# A minibinder for glutamine amidotransferase-like class 1 domain-containing protein 1

The starting design was a 92-residue minibinder that laid two helices and its N-terminal loop against the target, glutamine amidotransferase-like class 1 domain-containing protein 1.

Target sequence: MASRGSCLVVISSAVEGVSAGPFMQACTLVNQSFAIQLASPSGRQAEYVNQDDNNRRWFNEFRSKASSTPISLDTVDVNRYSAILIPPCPGAIHDLVSNKDLAQIIAHFMKKKKPICAIGHGVAGLCCARGDDGKTWELDGFSLTAPSLFEVGRLPEFSSMPIVLEDFVKDHGGKYTASEPDCNHVVIDRHVITGQNTQSTVTAVQNLILMCSNISSGGSGATGGSISSGGSSGSGGGSQKHLRPSSMGLNLTILGY

Starting design: GSIYSPEKQLDIIERLFLSAVAMASGTDDPERKEAIVDDFALAVSNLTSGRDSVSRDDLRELMEDLRDAVNESDDVSEPVKDAVERMAERIQ

The two are predicted to dock like this:
Amino acid sequence: MASRGSCLVVISSAVEGVSAGPFMQACTLVNQSFAIQLASPSGRQAEYVNQDDNNRRWFNEFRSKASSTPISLDTVDVNRYSAILIPPCPGAIHDLVSNKDLAQIIAHFMKKKKPICAIGHGVAGLCCARGDDGKTWELDGFSLTAPSLFEVGRLPEFSSMPIVLEDFVKDHGGKYTASEPDCNHVVIDRHVITGQNTQSTVTAVQNLILMCSNISSGGSGATGGSISSGGSSGSGGGSQKHLRPSSMGLNLTILGY
Amino acid sequence: GSIYSPEKQLDIIERLFLSAVAMASGTDDPERKEAIVDDFALAVSNLTSGRDSVSRDDLRELMEDLRDAVNESDDVSEPVKDAVERMAERIQ
């Protein structure tokens, strides 16, 4: 392609870091279709946590490139980017969750219906965006996923986490769904793609790329985005639904919850 | 300590409980049901591990109320009711 779009990849610069494997996977996939621009709060470098033998060489090469230095979120020109991706960042609940520059970027993408993909704790980057009234969460009424209460509940720091995303989504008008812990689960609603956990990264990013390809072909529809409950392509894990609480709704209603 | 008030802890525990019942209802595998019980107990333990957490008495009362509501439901299977009983036992 003579000119490809640019994807804004937003990462945390908190000490809790960015999940190394999923970041490498996401960048490798996105770079096939986009020019990547990294951004972080204040342009500070990320800590890439949980590196292993499988990704060490990739990160050595990555760090040698000028593009590995993020720009500051406050310098982002939203008109340059056709998509935004927030990969799994354990640090995102500490810095992205309240970043006012990111809030404005997300609000722009929501208003213009430009593709958004957020994965795992990267979903925290969606939390601070508000609509025109300055109060309503921009994703009020959207279906989405995030790390489940059970996934974060396994962590000793559960009681001290500044935000629990399943709880936030439910409290702010989102329609939350999830699969079992550690299962691939991706939710697509309109232009917004969310992945539950690090295991959902490849499926979520593939859907972002597909969504952007459909927009570039001038349309919509016919090529089907997918509400892909799927996560089918080799990732395993369904997106769907444990709607079973809903399908057993009488029980849950009788319990008063 | 916990950054959540005791009241918020109880709200989160109710959400955990409803999710646990839904997951347990979605499988016929007894080992999966027991893993769900273990995950529930671990999450409650981690949530309430700090100072100023919900009292043991209030937590026990919530669990008894939730267990009793499930036991009175006609729409919940006996294996799921058994799993809920074990959830309540693990919290005591």

Both helices gathered around target Phe150, while the loop followed target Ser159 to Val164. Binder Lys8, Arg15 and Arg32 formed salt bridges. Throughout, residues numbered up to 92 are the binder's, and higher numbers are the target's. All structures and outcomes were computed predictions, not laboratory measurements.

Each variant was built on the working design, the best so far, and compared with it.

## The salt bridges and the Phe150 surface

The first variant was Y4F+R15Y+R32N+D75S. Tyr4 had hydrogen-bonded to the Met161 backbone, Arg15 had paired with Asp167 and Asp171, and Arg32 with Glu180; Asp75 had no regular partner. Predicted affinity decreased sharply. Tyr15 reached Leu149 and Lys170, but those earlier polar links vanished, probably at a combined cost.

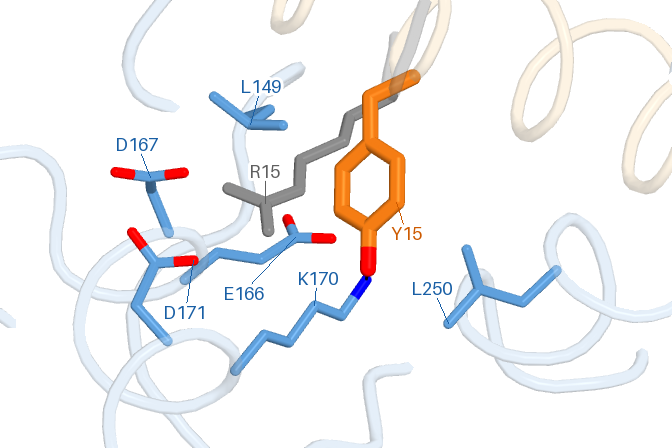
R15Y is shown with the old side chain gray, the new one orange, and target residues, including Asp167, Lys170 and Asp171, blue. In every panel, a dashed line is a polar contact in that particular model; the discussion ignores those that don't recur across predictions.

D39Y+D75S replaced Asp39, which had rested against Phe150, and the unengaged Asp75. It was predicted to bind worse. Tyr39 met Phe150 and Arg154, but the binder moved and Phe40 lost Phe150, suggesting that the added ring crowded this surface.

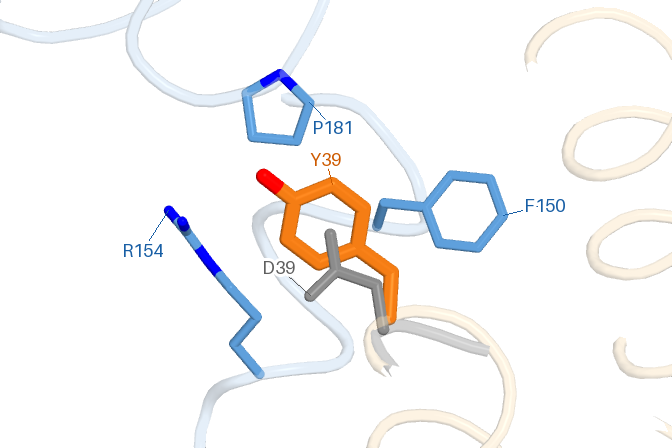
D39Y is shown near target Phe150, Arg154 and Pro181, with the old binder superimposed on the new pose.

In I3Q+A43Y, Ile3 had shared a backbone hydrogen bond with Ser159 and lain against Ser160 and Pro162, while Ala43 had touched Gly153. The pair came out far behind in the prediction. No reliable placement emerged, so lost loop packing and crowding at Gly153 were only possible explanations.

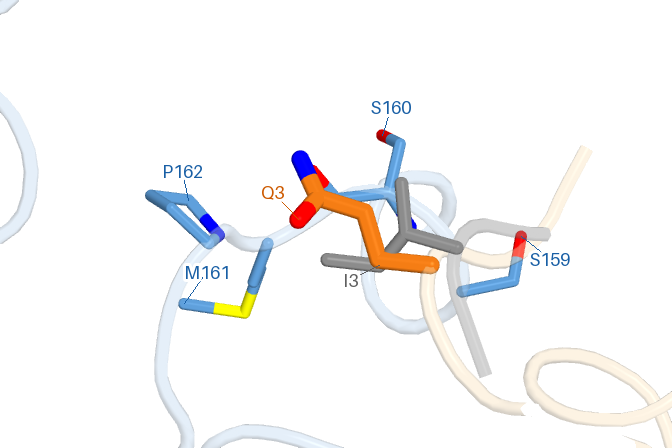
I3Q is overlaid on the earlier pose, beside target Ser159 to Pro162.

M23L+A43K altered Met23, a neighbor of Phe150, and again Ala43 opposite Gly153. Predicted affinity was much lower. This binder also could not be placed with confidence. Alanine facing glycine lets helices approach closely, which a long lysine may have prevented.

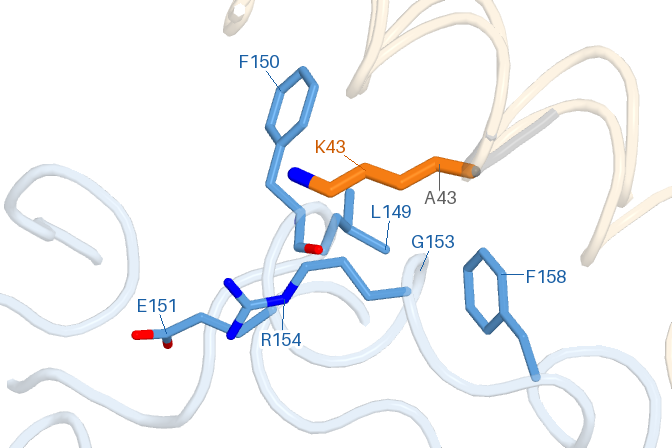
A43K is overlaid on the earlier pose, near target Phe150, Gly153 and Arg154.

M23Q+L47F changed residues lying against Phe150 and Phe158, respectively. The prediction was essentially unchanged. Phe47 retained Phe158, whereas Gln23 only grazed Phe150. New contacts with Val164 and Asp167 may have offset losses along the N-terminal loop.

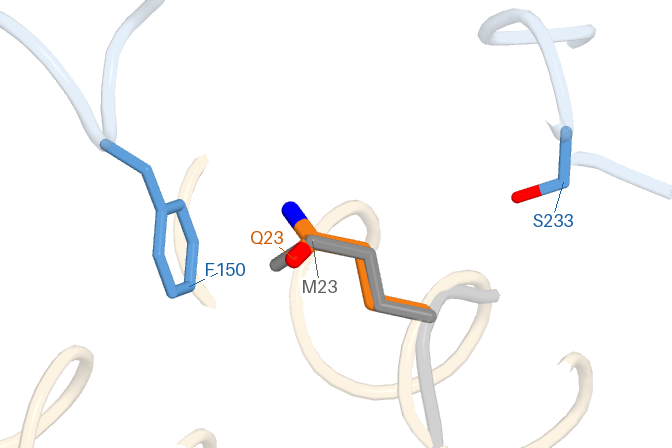
M23Q is shown near target Phe150 and Ser233, with the old binder superimposed on the new pose.

R15N+D75E exchanged Arg15, the partner of Asp167 and Asp171, and lengthened the unengaged Asp75. It was expected to hurt binding. Asn15 merely brushed Leu149 and Asp167, and Lys8 lost Asp171, consistent with this acidic patch preferring a long, positive side chain.

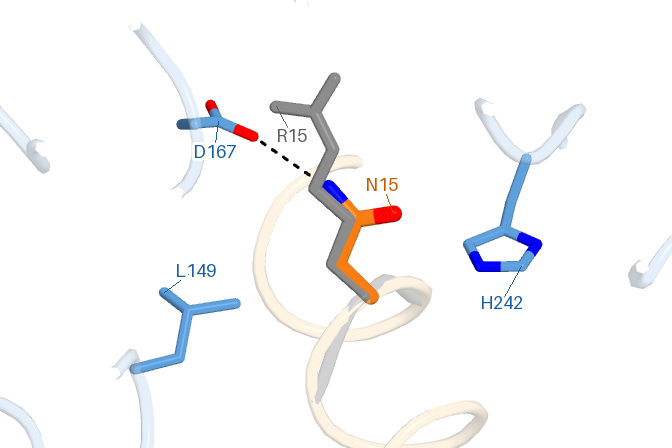
R15N is shown near target Leu149 and Asp167, with the old binder superimposed on the new pose.

D39Q+S73H changed Asp39 beside Phe150 and Ser73, a loop residue without a lasting contact. Predicted affinity increased, and this became the working design. Gln39 kept Phe150 and His73 reached Leu252, while Glu14 gained Leu250, Val76 gained Tyr257, and Tyr4 hydrogen-bonded to the Val164 backbone. The broader interface probably helped, although neither substitution was tested alone.

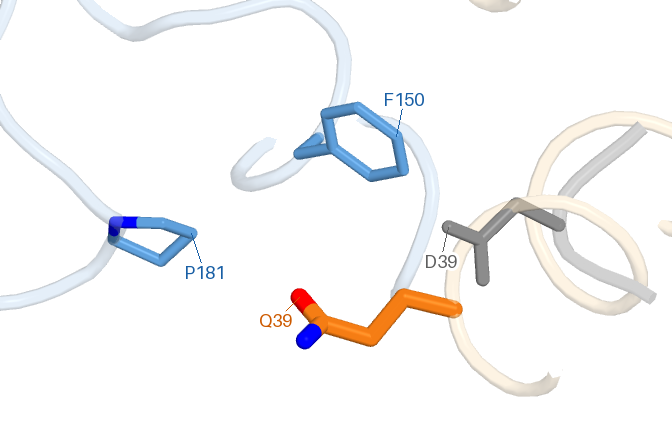
D39Q is shown with target Phe150 and Pro181.

## The rim of the interface

In I36V+D52N, Ile36 had only skimmed Phe150, and loop residue Asp52 had no consistent partner. Predicted affinity stayed about level. The replacements were equally peripheral, which likely explained the indifference.

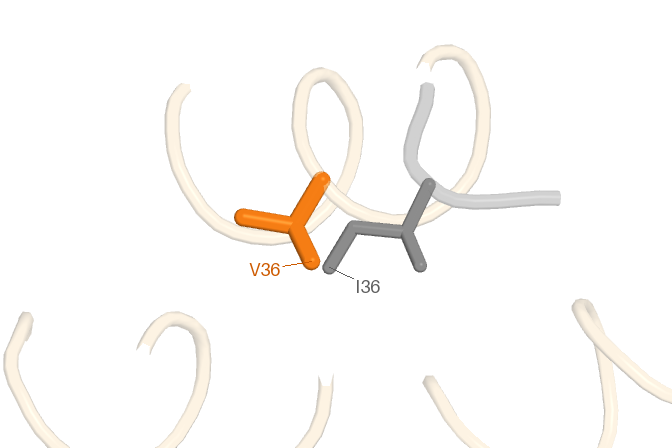
I36V is shown, with no target residue near enough to draw.

V21D+D65N replaced Val21, which had rested on Leu255, and the unengaged Asp65 in helix 3. It came out behind in the prediction. Asp21 lost the contact, and the repositioned binder gave up links to Ser159 and Val164. A carboxylate was presumably a poor neighbor for leucine.

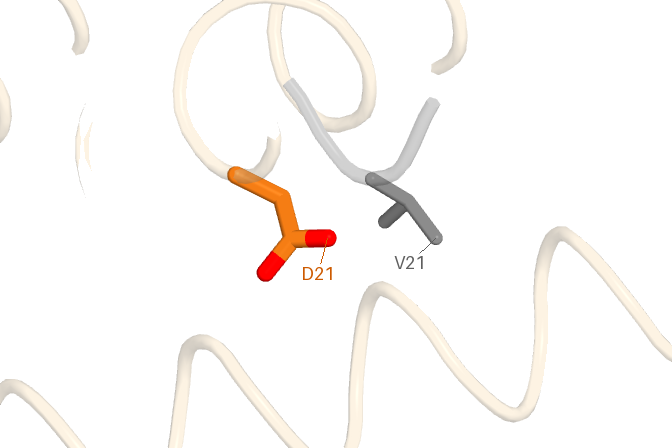
V21D is shown with the old binder superimposed on the new pose and no target residue in drawing range.

## Helix 2 and its neighbors

Y4T+A43Y changed Tyr4, hydrogen-bonded to the Met161 and Val164 backbones, and Ala43, against Gly153. The variant was predicted to bind far worse. Tyr43 contacted Phe150, Gly153 and Arg154, but the binder shifted and its N-terminal loop lost much of its hold. Accommodating the ring, shortening residue 4, or both may have cost more than the new contacts supplied.

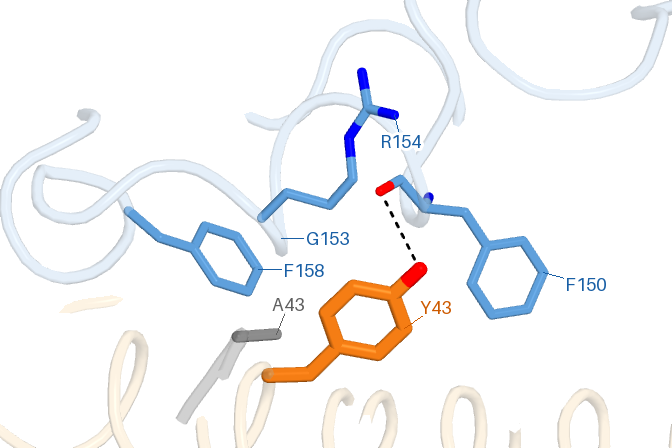
A43Y is shown with target Phe150, Gly153, Arg154 and Phe158.

R32G+L42A shortened Arg32, paired with Glu180, and Leu42, which had leaned on Arg154. Predicted affinity decreased steeply. Both interactions disappeared, and glycine may also have loosened helix 2.

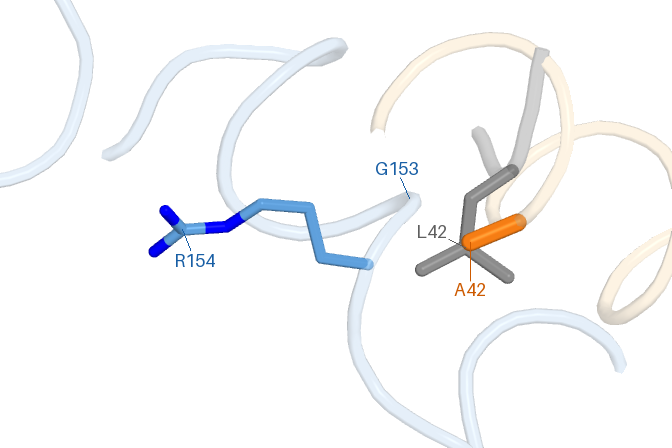
L42A is shown with target Gly153 and Arg154.

In S49R+A69V, Ser49 had hydrogen-bonded to Ser159, and Ala69 had grazed Leu250. The prediction showed little difference. Arg49 only brushed Pro156 and Ser159, and Val69 found no regular partner, suggesting that the original contacts were dispensable.

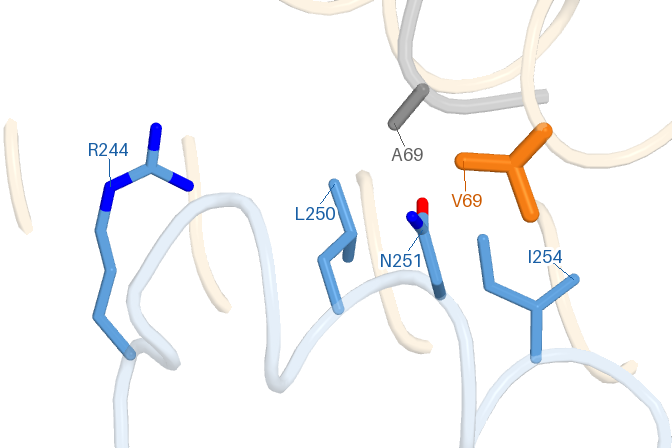
A69V is shown near target Arg244, Leu250, Asn251 and Ile254.

## Helix 1 and the surrounding positions

I12L+Q39D+A41V+H73N came next. Ile12 had lightly touched Leu149, Phe158 and Asp167; Gln39 had met Phe150, His73 had met Leu252, and Ala41 had been unengaged. The combination came out ahead in the prediction and became the working design.

In the shifted complex, Leu12 settled against Leu149 and the restored Asp39 formed a salt bridge with Arg154. Val41 stayed unengaged, and Asn73 grazed Ile254. Arg15, Leu16 and Asn46 gained contacts with Leu149, Phe158 and Arg154, respectively. A closer central fit plausibly outweighed losses at Tyr4 and Lys8, but no single substitution could be credited.

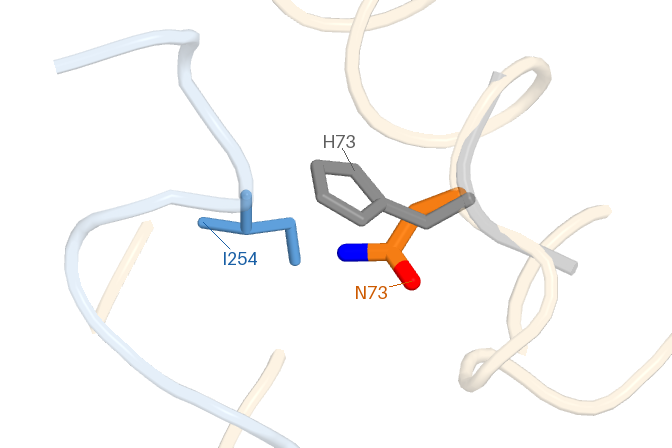
H73N is shown near target Ile254, with the old binder superimposed on the new pose.

G50S+A69L changed a loop glycine without a partner and an alanine that had skimmed Ile254. Predicted affinity hardly moved. Although the binder shifted, neither new side chain engaged the target, so both positions seemed peripheral.

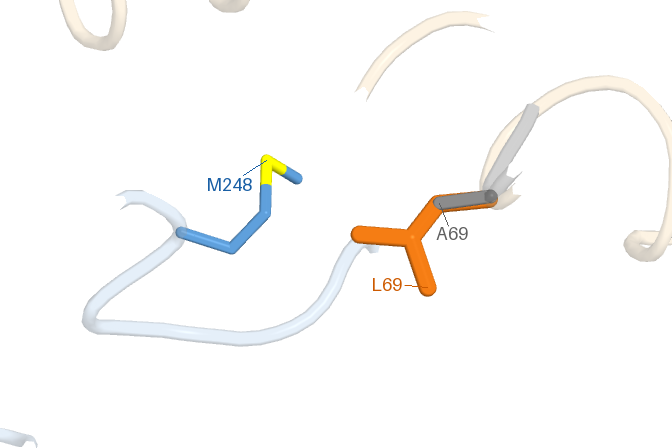
A69L is shown near target Met248, with the old binder superimposed on the new pose.

In Y4K+L16I+F17W+V76A, Tyr4 had contacted Ser159 and Met161, and Leu16 had nestled among Leu149, Phe150 and Phe158; Phe17 and Val76 had lacked lasting contacts. It was predicted to bind about equally well. Ile16 kept the same hydrophobic partners, the N-terminal loop rearranged, and Lys8 regained Asp167. The preserved central packing may have made the loss of tyrosine tolerable.

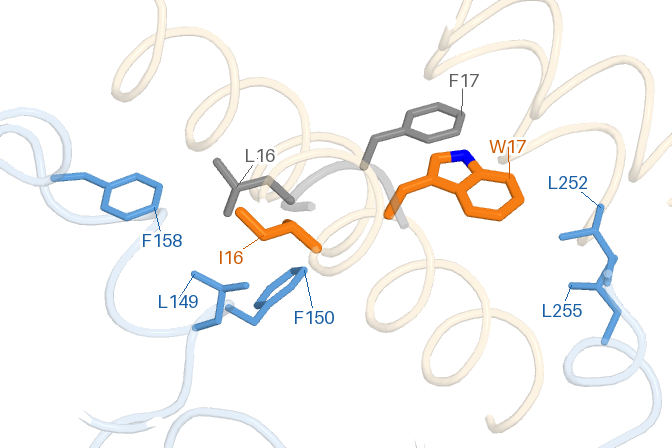
L16I and F17W are shown with target Leu149, Phe150, Phe158, Leu252 and Leu255.

## The whole interface

The best design came from I12L+Q39D+A41V+H73N. With position 39 back to aspartate, it differed from the start by I12L+A41V+S73N. It was predicted to bind better than the start, with a confidently modelled interface.

Final design: GSIYSPEKQLDLIERLFLSAVAMASGTDDPERKEAIVDDFVLAVSNLTSGRDSVSRDDLRELMEDLRDAVNENDDVSEPVKDAVERMAERIQ

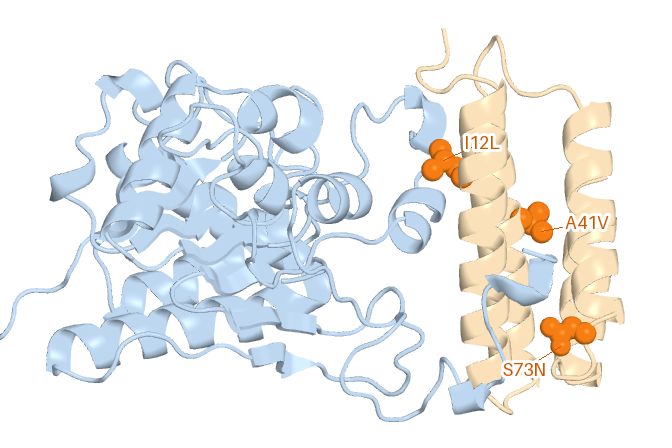
The final complex is shown with the target pale blue, the binder pale orange, and side chains that differ from the start as orange spheres.

The predictions favored a hydrophobic center, with binder Leu12, Leu16, Ala20, Met23, Phe40 and Leu47 covering target Leu149, Phe150 and Phe158. Beside it they favored small Ala43 opposite Gly153, Leu42 against Arg154, and hydrogen bonds from Ile3 and Asn46 to the target backbone. Complementary charges lined the edges: Arg15 with Asp167, Arg32 with Glu180, and Asp39 with Arg154.

They disfavored bulk at position 43, tyrosine at 39, aspartate at 21, trimming Leu42, and replacing Arg15 or Arg32, although each of these cautions rested on variants carrying more than one substitution.